Engineer: The target is a corrinoid adenosyltransferase from an unclassified Chloroflexota bacterium, and the binder is a 116-residue nanobody.

Target sequence: MSAARRTSARVTTRTGDGGDTSLFSKDRVRKTDPRIDALGDLDEAQSAIGMARAMAPRSSLGRELLELQRGLYVAMSEVATPRLDLARLPQRIDAAALERLDRALEKARASVRVEGRFVIPGETRIAAAVDYARTVARRAERSVVACVDAGLVDADPLLPWLNRASDFLFVLARASERAPRPAKSATAKSQAKTRRAKR

Starting nanobody: EVKLVESGGGLVQPGGSLRLSCAASGSISSFYVVGWYRQTPGKQRDLVADINRKGKIFYGDSVKGRFTISRDNTKNTVYLQMNSLKPEDTAVYYCYGYERDSGTYWGQGTQVTVSS

In silico complex, binder last:
């Protein structure tokens, strides 16, 4: 029988199996297992980003949001995996992932002037959704900190990555507040040129 | 702005011991975690051991029982006592720490070579 179904807060911190010293106190601790909370919060953050992405289909914003969702999926897999088994994961939040996110953040910051002004979310529907996802991601980060404090999760580079993810969402929200320029129809341009040429 | 400087590396025969020290230029008491990674050429850094702000300690499987990590917050220093060293322990050892506001700090690394 695989050990994949052992409760996360139980056995590995003491002797391996839920050989409990007190059923009452162990049951109450297990109900608040920080890994369960962190996985739920990360899943919620991924869903909140997905809601924002659905408002921006076929856009550079949508592609950046999808990339964050893929990173959050990797983060959830890592949080769910015992620290001694991390080497078996096909993918982790590693230094390269953090570096890619840092480059994306730097590029996005260059396109937006954020001068430390106080921002009230809600200028546009998309920016509001991205800002909401940011706040959910920040809460998920704190839930992962609780896992690190319990000795259950590697801190580096997962925590820096989560921190940068929320910073990136902030900048993406600001970038999304720029009004998209109206597109002129290529057909209308062709028709105008054709009419002018007949004259 | 914390700087981390490792010391104590060197050449040692199999079965020997070394004690690594990592001196921080500032307080490490607020760091979420401090610890040691190691890297052999062509490979990613491996977590050797860490100790978090709640005092929980983690050891990698290959070093458990042989290595002991400790921290002294009054001296802002992290130690790694390495006993029963094996040729497989040969690597560059990096001290690291993570703090939420300032991010991740890495030392420059110290070479440990276990060879007869």
């Amino acid at each position: 029988m695989s050990a994949a179904r052992r409760t996360s807060a139980r056995v590995t911190t003491r002797t391996g199996d839920g050989g409990d010293t007190s059923l009452f106190s162990k049951d109450r601790v297990r109900k608040t297992d920080p890994r369960i909370d962190a996985l739920g919060d990360l899943d919620e953050a991924q869903s909140a980003i997905g809601m924002a992405r659905a408002m921006a289909p076929r856009s550079s914003l949508g592609r950046e949001l999808l990339e964050l969702q893929r990173g959050l999926y990797v983060a959830m897999s890592e949080v769910a995996t015992p620290r001694l088994d991390l080497a078996r994961l096909p993918q982790r939040i590693d230094a390269a992932a953090l570096e890619r996110l840092d480059r994306a953040l730097e590029k996005a910051r260059a396109s937006v002037r954020v001068e430390g002004r106080f921002v009230i979310p809600g200028e546009t529907r998309i920016a509001a959704a991205v800002d909401y996802a940011r706040t959910v991601a920040r809460r998920a980060e704190r839930s992962v900190v609780a896992c690190v404090d319990a000795g259950l999760v590697d801190a580096d580079p997962l925590l820096p990555w989560l921190n940068r993810a929320s910073d990136f969402l902030f900048v993406l929200a600001r970038a999304s507040e720029r009004a998209p320029r109206p597109a002129k129809s290529a057909t209308a341009k062709s028709q105008a040129k054709t009419r002018r040429a007949k004259r | 702005e914390v700087k981390l400087v490792e010391s104590g590396g060197g050449l040692v025969q199999p079965g020997g011991s070394l004690r690594l020290s990592c001196a921080a230029s500032g307080s490490i008491s607020s760091f979420y975690v401090v610890g040691w990674y190691r890297q052999t050429p062509g490979k990613q850094r491996d977590l050797v051991a860490d100790i978090n702000r709640k005092g929980k300690i983690f050891y990698g499987d290959s070093v458990k029982g042989r290595f002991t990590i400790s921290r002294d917050n009054t001296k802002n220093t992290v130690y790694l006592q390495m006993n029963s060293l094996k040729p497989e322990d040969t690597a560059v050892y990096y001290c690291y720490g993570y703090e939420r506001d300032s991010g991740t700090y890495w030392g420059q690394g110290t070479q440990v070579t276990v060879s007869s």

Where on the target does it sit?

Analyst: On a mostly helical site that includes nonpolar L84, V145, V148, A155, L159 and P160, acidic E141, D149, D154 and D156, and basic R83 and R142. Numbering is sequential along each chain, with no antibody scheme. All structures and binding effects here come from computed models of the complex, not from measurements.

Engineer: Trial 1 is T104V, in the binder's CDR3. What happens?

Analyst: It is predicted to impair binding severely. In the parent, meaning the best design so far, T104 hydrogen-bonds to target D156. With valine, the nanobody has no reliable placement. Valine is about the same size but has a methyl in place of the hydroxyl, which points to that hydrogen bond as the important loss.

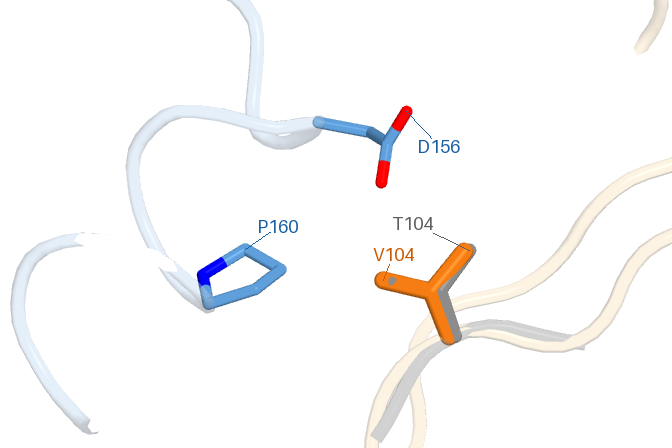
T104V overlaid on the parent's pose near target D156 and P160, with the old side chain gray, the new one orange and target residues blue. These views use one predicted model apiece and draw its polar contacts as dashes; some don't hold up in repeat predictions, and the text doesn't count them.

Engineer: What about D50W, in CDR2, for trial 2?

Analyst: This swap is predicted to impair binding greatly. Binder D50 forms a salt bridge with target R83, though it also lies near the like-charged target D154. The tryptophan variant yields no trustworthy complex. Losing the bridge and adding bulk probably outweigh any relief from repulsion.

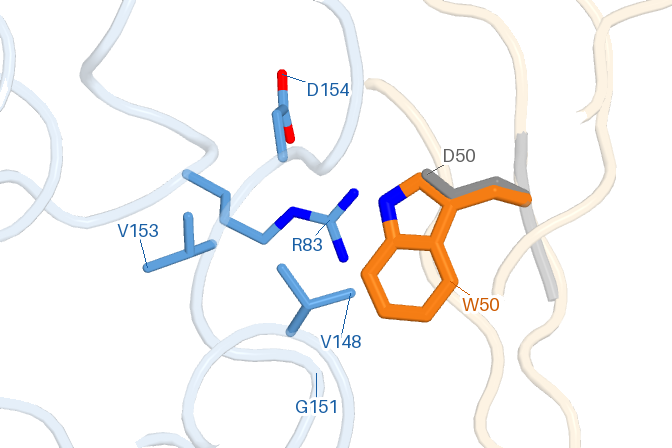
D50W overlaid on the parent's pose, with target R83, V148 and D154.

Engineer: Trial 3 makes F58E, also in CDR2. How does it fare?

Analyst: Glutamate is predicted to impair binding sharply. The parent's ring rests against target R83 and L84, while the variant's position is uncertain. An acid could in principle pair with arginine, but it would be a poor substitute for a broad nonpolar face.

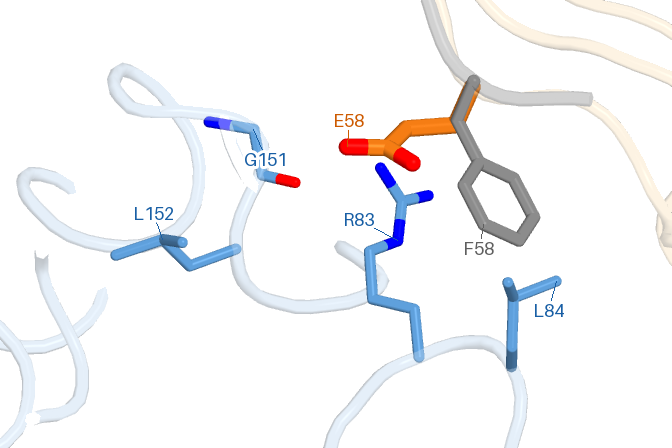
F58E placed on the parent's pose, beside target R83 and L84.

Engineer: And T104L in trial 4?

Analyst: Binding is predicted to be badly impaired, and no dependable arrangement emerges. Leucine offers more nonpolar surface than valine, but it likewise cannot replace threonine's hydrogen bond to target D156, which may explain both results.

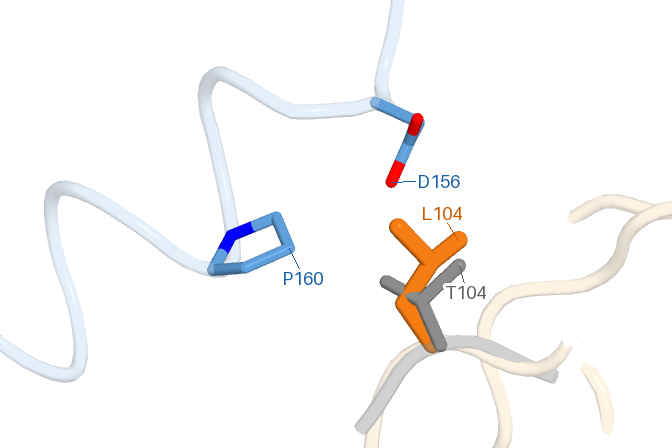
T104L superimposed on the parent's pose, near target D156 and P160.

Engineer: Trial 5 tries F58R. What is the effect?

Analyst: Arginine is predicted to impair binding heavily, so the starting design remains the parent. Phenylalanine's contacts with target R83 and L84 give way to an uncertain complex. Repulsion from R83 could contribute, but since both charges fare poorly, loss of the ring is the simpler inference.

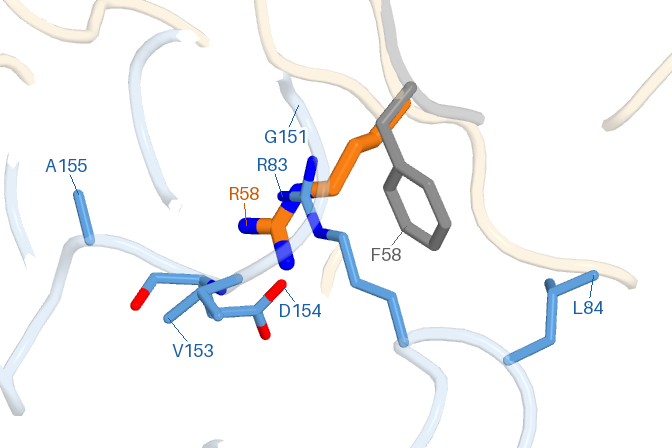
F58R overlaid on the parent's pose, with target R83, L84 and D154.

Engineer: Trial 6 moves to CDR1 with Y32L. What follows?

Analyst: It is predicted to improve binding, and it is carried forward. Tyrosine lay against target V145 and L159. Leucine keeps only the V145 contact, while binder Y98 gains one with target A155. A smaller nonpolar side chain may let the neighboring CDR3 settle more closely onto this hydrophobic patch.

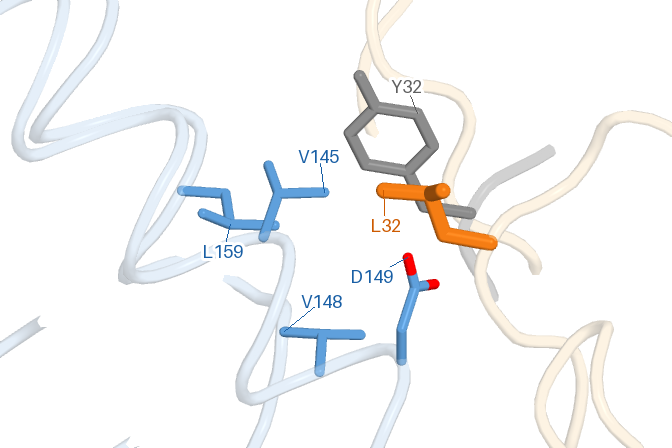
Y32L with target V145, V148, D149 and L159.

Engineer: On that parent, what does F58L do in trial 7?

Analyst: The swap is predicted to impair binding markedly. Where phenylalanine met target R83 and L84, leucine gives no convincing fit. Nonpolar character alone seems insufficient. A flat aromatic ring can lie along an arginine in a way that a branched side chain cannot.

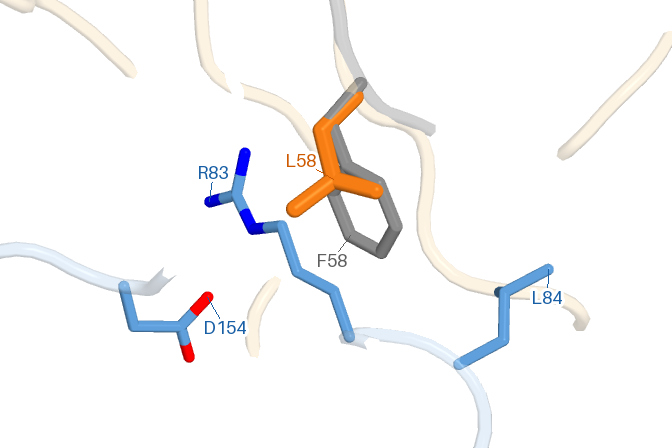
F58L laid over the parent's pose, with target R83, L84 and D154.

Engineer: Trial 8 changes the neighboring CDR2 residue, Y59N. What comes of it?

Analyst: Predicted binding is essentially unchanged, and the swap is not kept. Tyrosine and asparagine both only graze target L84, so there appears to be little interaction to lose or gain with this exchange.

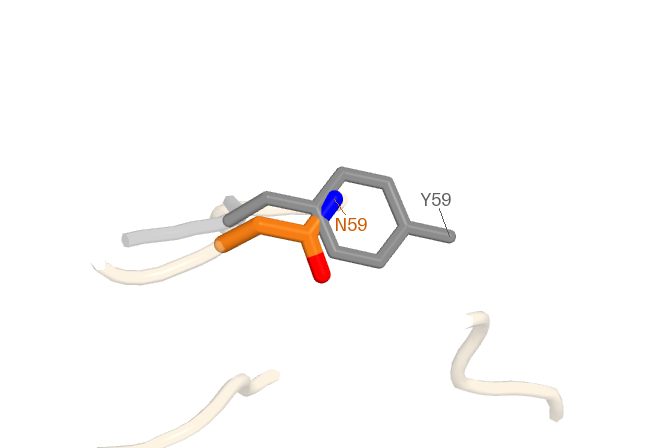
Y59N, with no target residue close enough to be drawn.

Engineer: How about R100Y, in CDR3, for trial 9?

Analyst: Tyrosine is predicted to improve binding, and it joins L32 in the parent. Both the old and new side chains lean on target V145, so the contacts alone do not explain the gain. In the starting design, R100 formed a salt bridge with target E141 and lay near target R138, but neither interaction appears in the L32 parent. With that charge unpaired, a neutral ring may suit the nonpolar valine better.

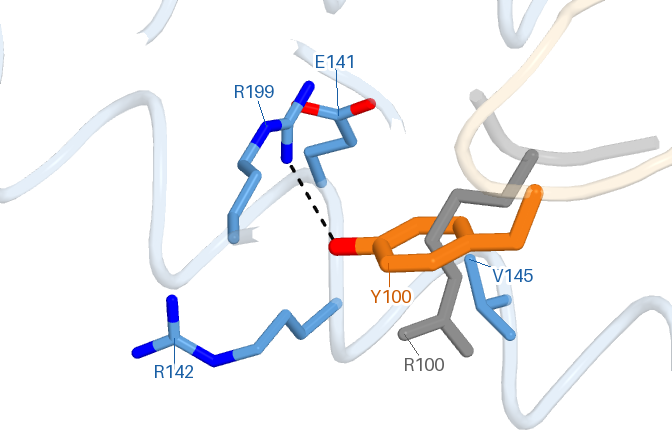
R100Y with target E141, R142 and V145.

Engineer: Trial 10 repeats F58L, now with binder Y100 present. What is the result?

Analyst: Again it is predicted to impair binding severely, with no reliable placement. The CDR3 change apparently does not make up for removing the ring from target R83 and L84.

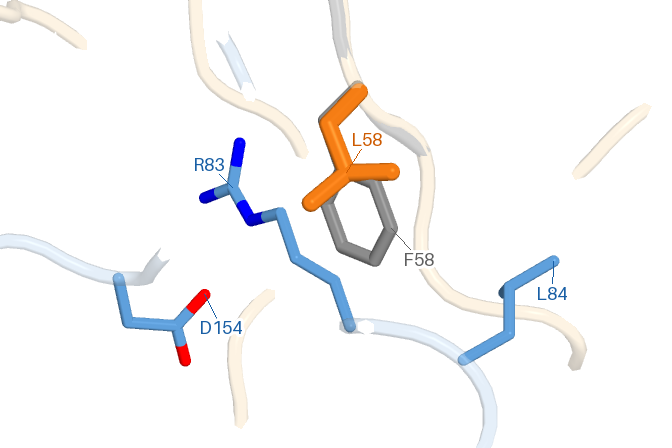
F58L overlaid on the parent's pose, near target R83, L84 and D154.

Engineer: Trial 11 is V33K, in CDR1. How does that go?

Analyst: Lysine is predicted to impair binding greatly. The parent's valine only brushes target A155, yet the variant cannot be positioned with confidence. A light contact need not mean spare room, and a long, charged side chain may be hard to accommodate beside this nonpolar surface.

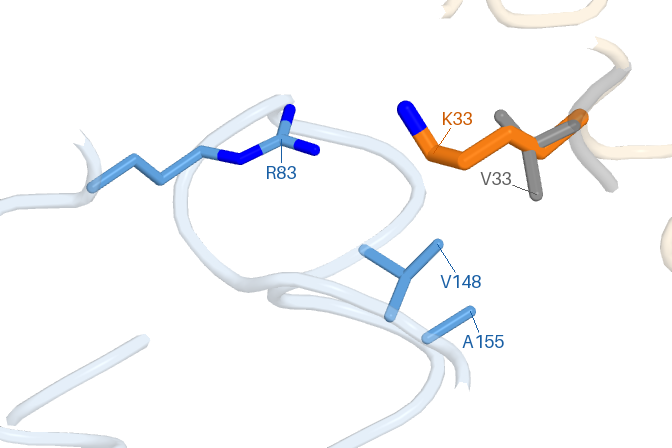
V33K placed on the parent's pose, with target R83, V148 and A155.

Engineer: What happens when trial 12 restores the CDR1 tyrosine, L32Y?

Analyst: The reversal is predicted to impair binding sharply. Leucine sits against target V145, whereas tyrosine now leaves the complex in doubt. The starting design did accommodate Y32, but it had arginine at 100. Two tyrosines may crowd each other around V145, although no dependable structure shows this.

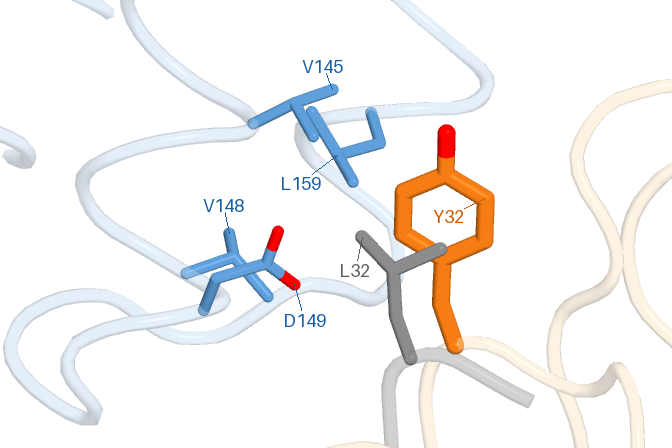
L32Y with target V145, V148, D149 and L159.

Engineer: And N52D, in CDR2, for trial 13?

Analyst: Binding is predicted to be heavily impaired. Binder N52 hydrogen-bonds to the backbone of target V148 and D149, and the variant has no credible docking position. Aspartate has a similar shape but lacks the amide's hydrogen-bond donor, and it brings negative charge near target D149. Either could be responsible.

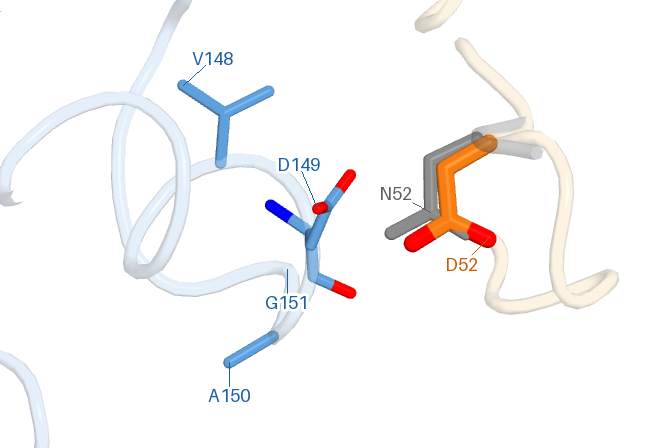
N52D superimposed on the parent's pose, with target V148, D149, A150 and G151.

Engineer: Trial 14 makes R53M in the same loop. What does it do?

Analyst: It is predicted to impair binding drastically. Binder R53 forms a salt bridge with target D149, while methionine's contacts cannot be assigned reliably. Methionine is also long and flexible, so the missing positive charge is the likely cause.

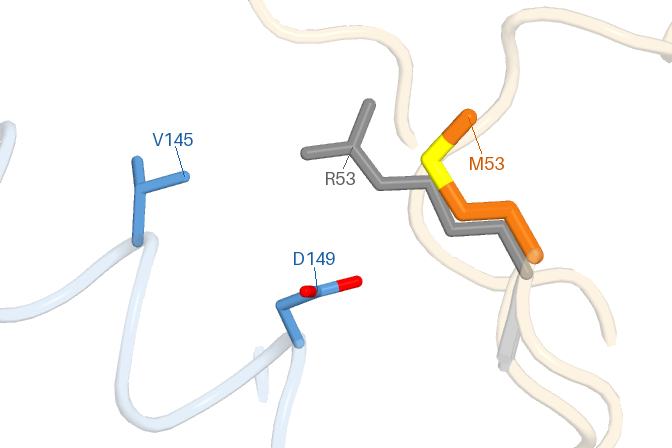
R53M beside target V145 and D149.

Engineer: What about N52L in trial 15?

Analyst: Leucine is predicted to impair binding badly, leaving the nanobody's position unresolved. It cannot make asparagine's hydrogen bonds to the backbone of target V148 and D149. Because a neutral replacement suffers as well as an acidic one, the amide itself appears to matter.

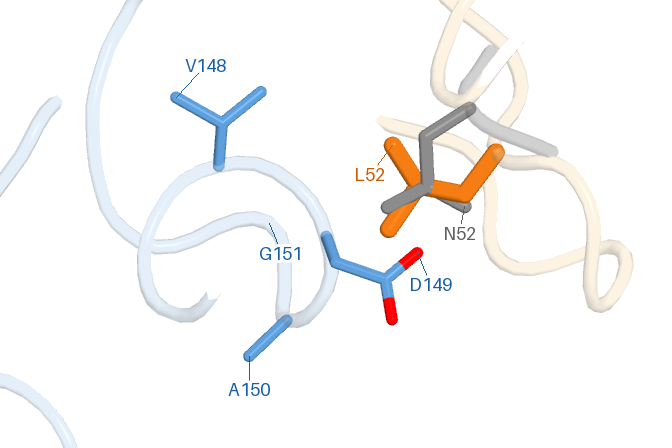
N52L with target V148, D149, A150 and G151.

Engineer: Trial 16 returns to CDR3 with T104Y. How does it compare?

Analyst: This swap is predicted to impair binding severely. The parent's threonine both hydrogen-bonds to target D156 and nestles against it, while tyrosine gives no trustworthy complex. It has a hydroxyl, but much farther from the backbone. Together with valine and leucine, this suggests a need for a hydroxyl on a short side chain.

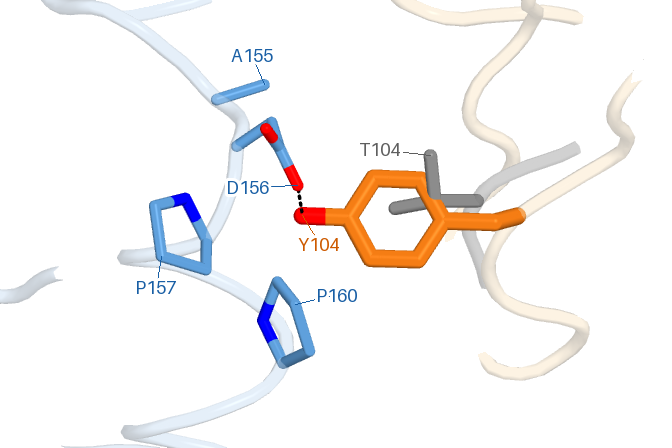
T104Y with target A155, D156, P157 and P160.

Engineer: Trial 17 is Y98W, also in CDR3. What is the outcome?

Analyst: Tryptophan is predicted to impair binding greatly. Binder Y98 covers target A155, L159 and P160, and the variant finds no convincing arrangement. The larger double ring may not fit where tyrosine does.

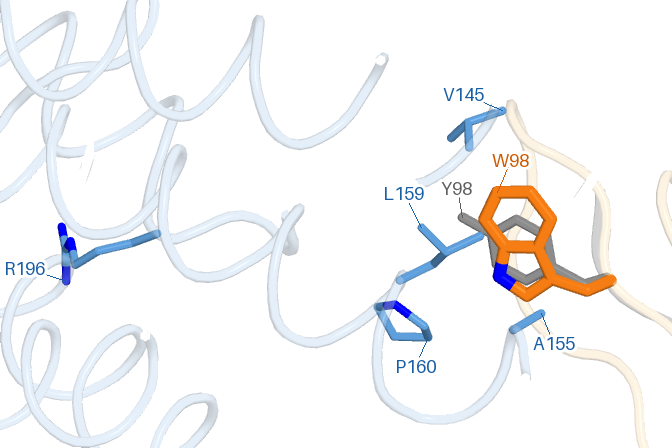
Y98W with target V145, A155, L159 and P160.

Engineer: And Y98S in trial 18?

Analyst: Binding is predicted to be sharply impaired, so Y98 stays. Serine gives up the ring's packing against target A155, L159 and P160, and only skims A155 and D156. Binder Y37, in the framework, also loses its hydrogen bond to the target D156 backbone. A new hydrogen bond from binder Y100 to target E141 does not compensate. With both larger and smaller replacements disfavored, the patch seems to suit a ring of tyrosine's size.

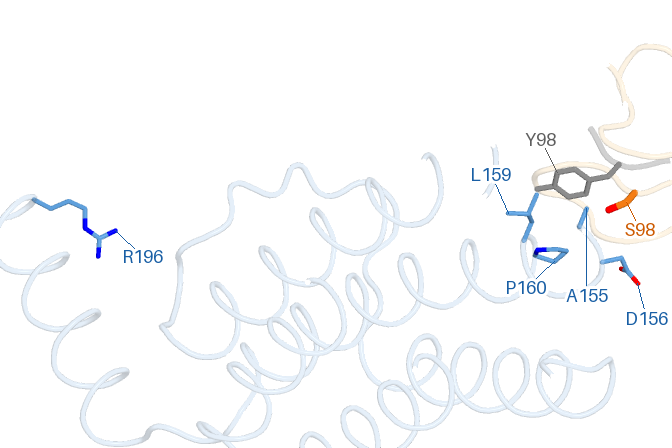
Y98S with target A155, D156, L159 and P160.

Engineer: Which design is best overall?

Analyst: The one from trial 9, carrying Y32L and R100Y. Together they are predicted to improve binding greatly over the start, although the modelled interface is only moderately confident.

Its sequence is: EVKLVESGGGLVQPGGSLRLSCAASGSISSFLVVGWYRQTPGKQRDLVADINRKGKIFYGDSVKGRFTISRDNTKNTVYLQMNSLKPEDTAVYYCYGYEYDSGTYWGQGTQVTVSS

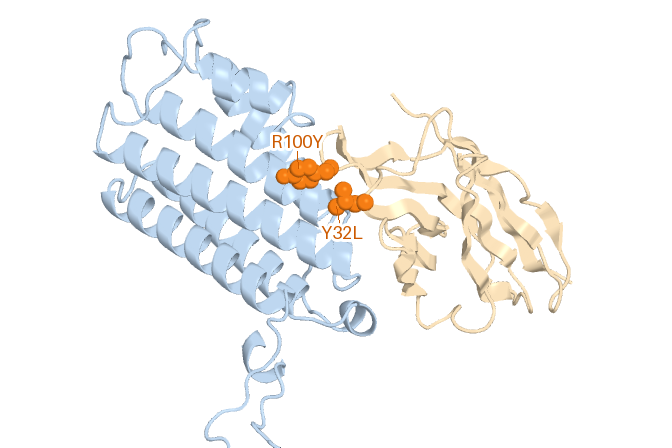
The whole final complex, with the target pale blue, the binder pale orange and the changed side chains, L32 and Y100, as orange spheres.

Engineer: So what does this target want from a binder?

Analyst: The predictions favor closely sized packing residues alongside specific polar contacts. For packing, they favor binder L32 and Y100 on target V145, binder Y98 across target A155, L159 and P160, and the aromatic ring of binder F58 against target R83 and L84.

For polar contacts, they favor an acid at binder position 50 for target R83, an amide at 52 for the backbone of target V148 and D149, a positive charge at 53 for target D149, and a short hydroxyl-bearing side chain at 104 for target D156. Binder Y37 and K54 also contact target D156 and D149, respectively, but neither is varied.

The predictions disfavor removing those polar groups, putting a charge or leucine at binder position 58, making 98 much larger or smaller, placing lysine at 33, and pairing Y32 with Y100. Even swaps that preserve shape, such as T104V and N52D, are predicted to be costly when they remove a hydrogen-bond donor.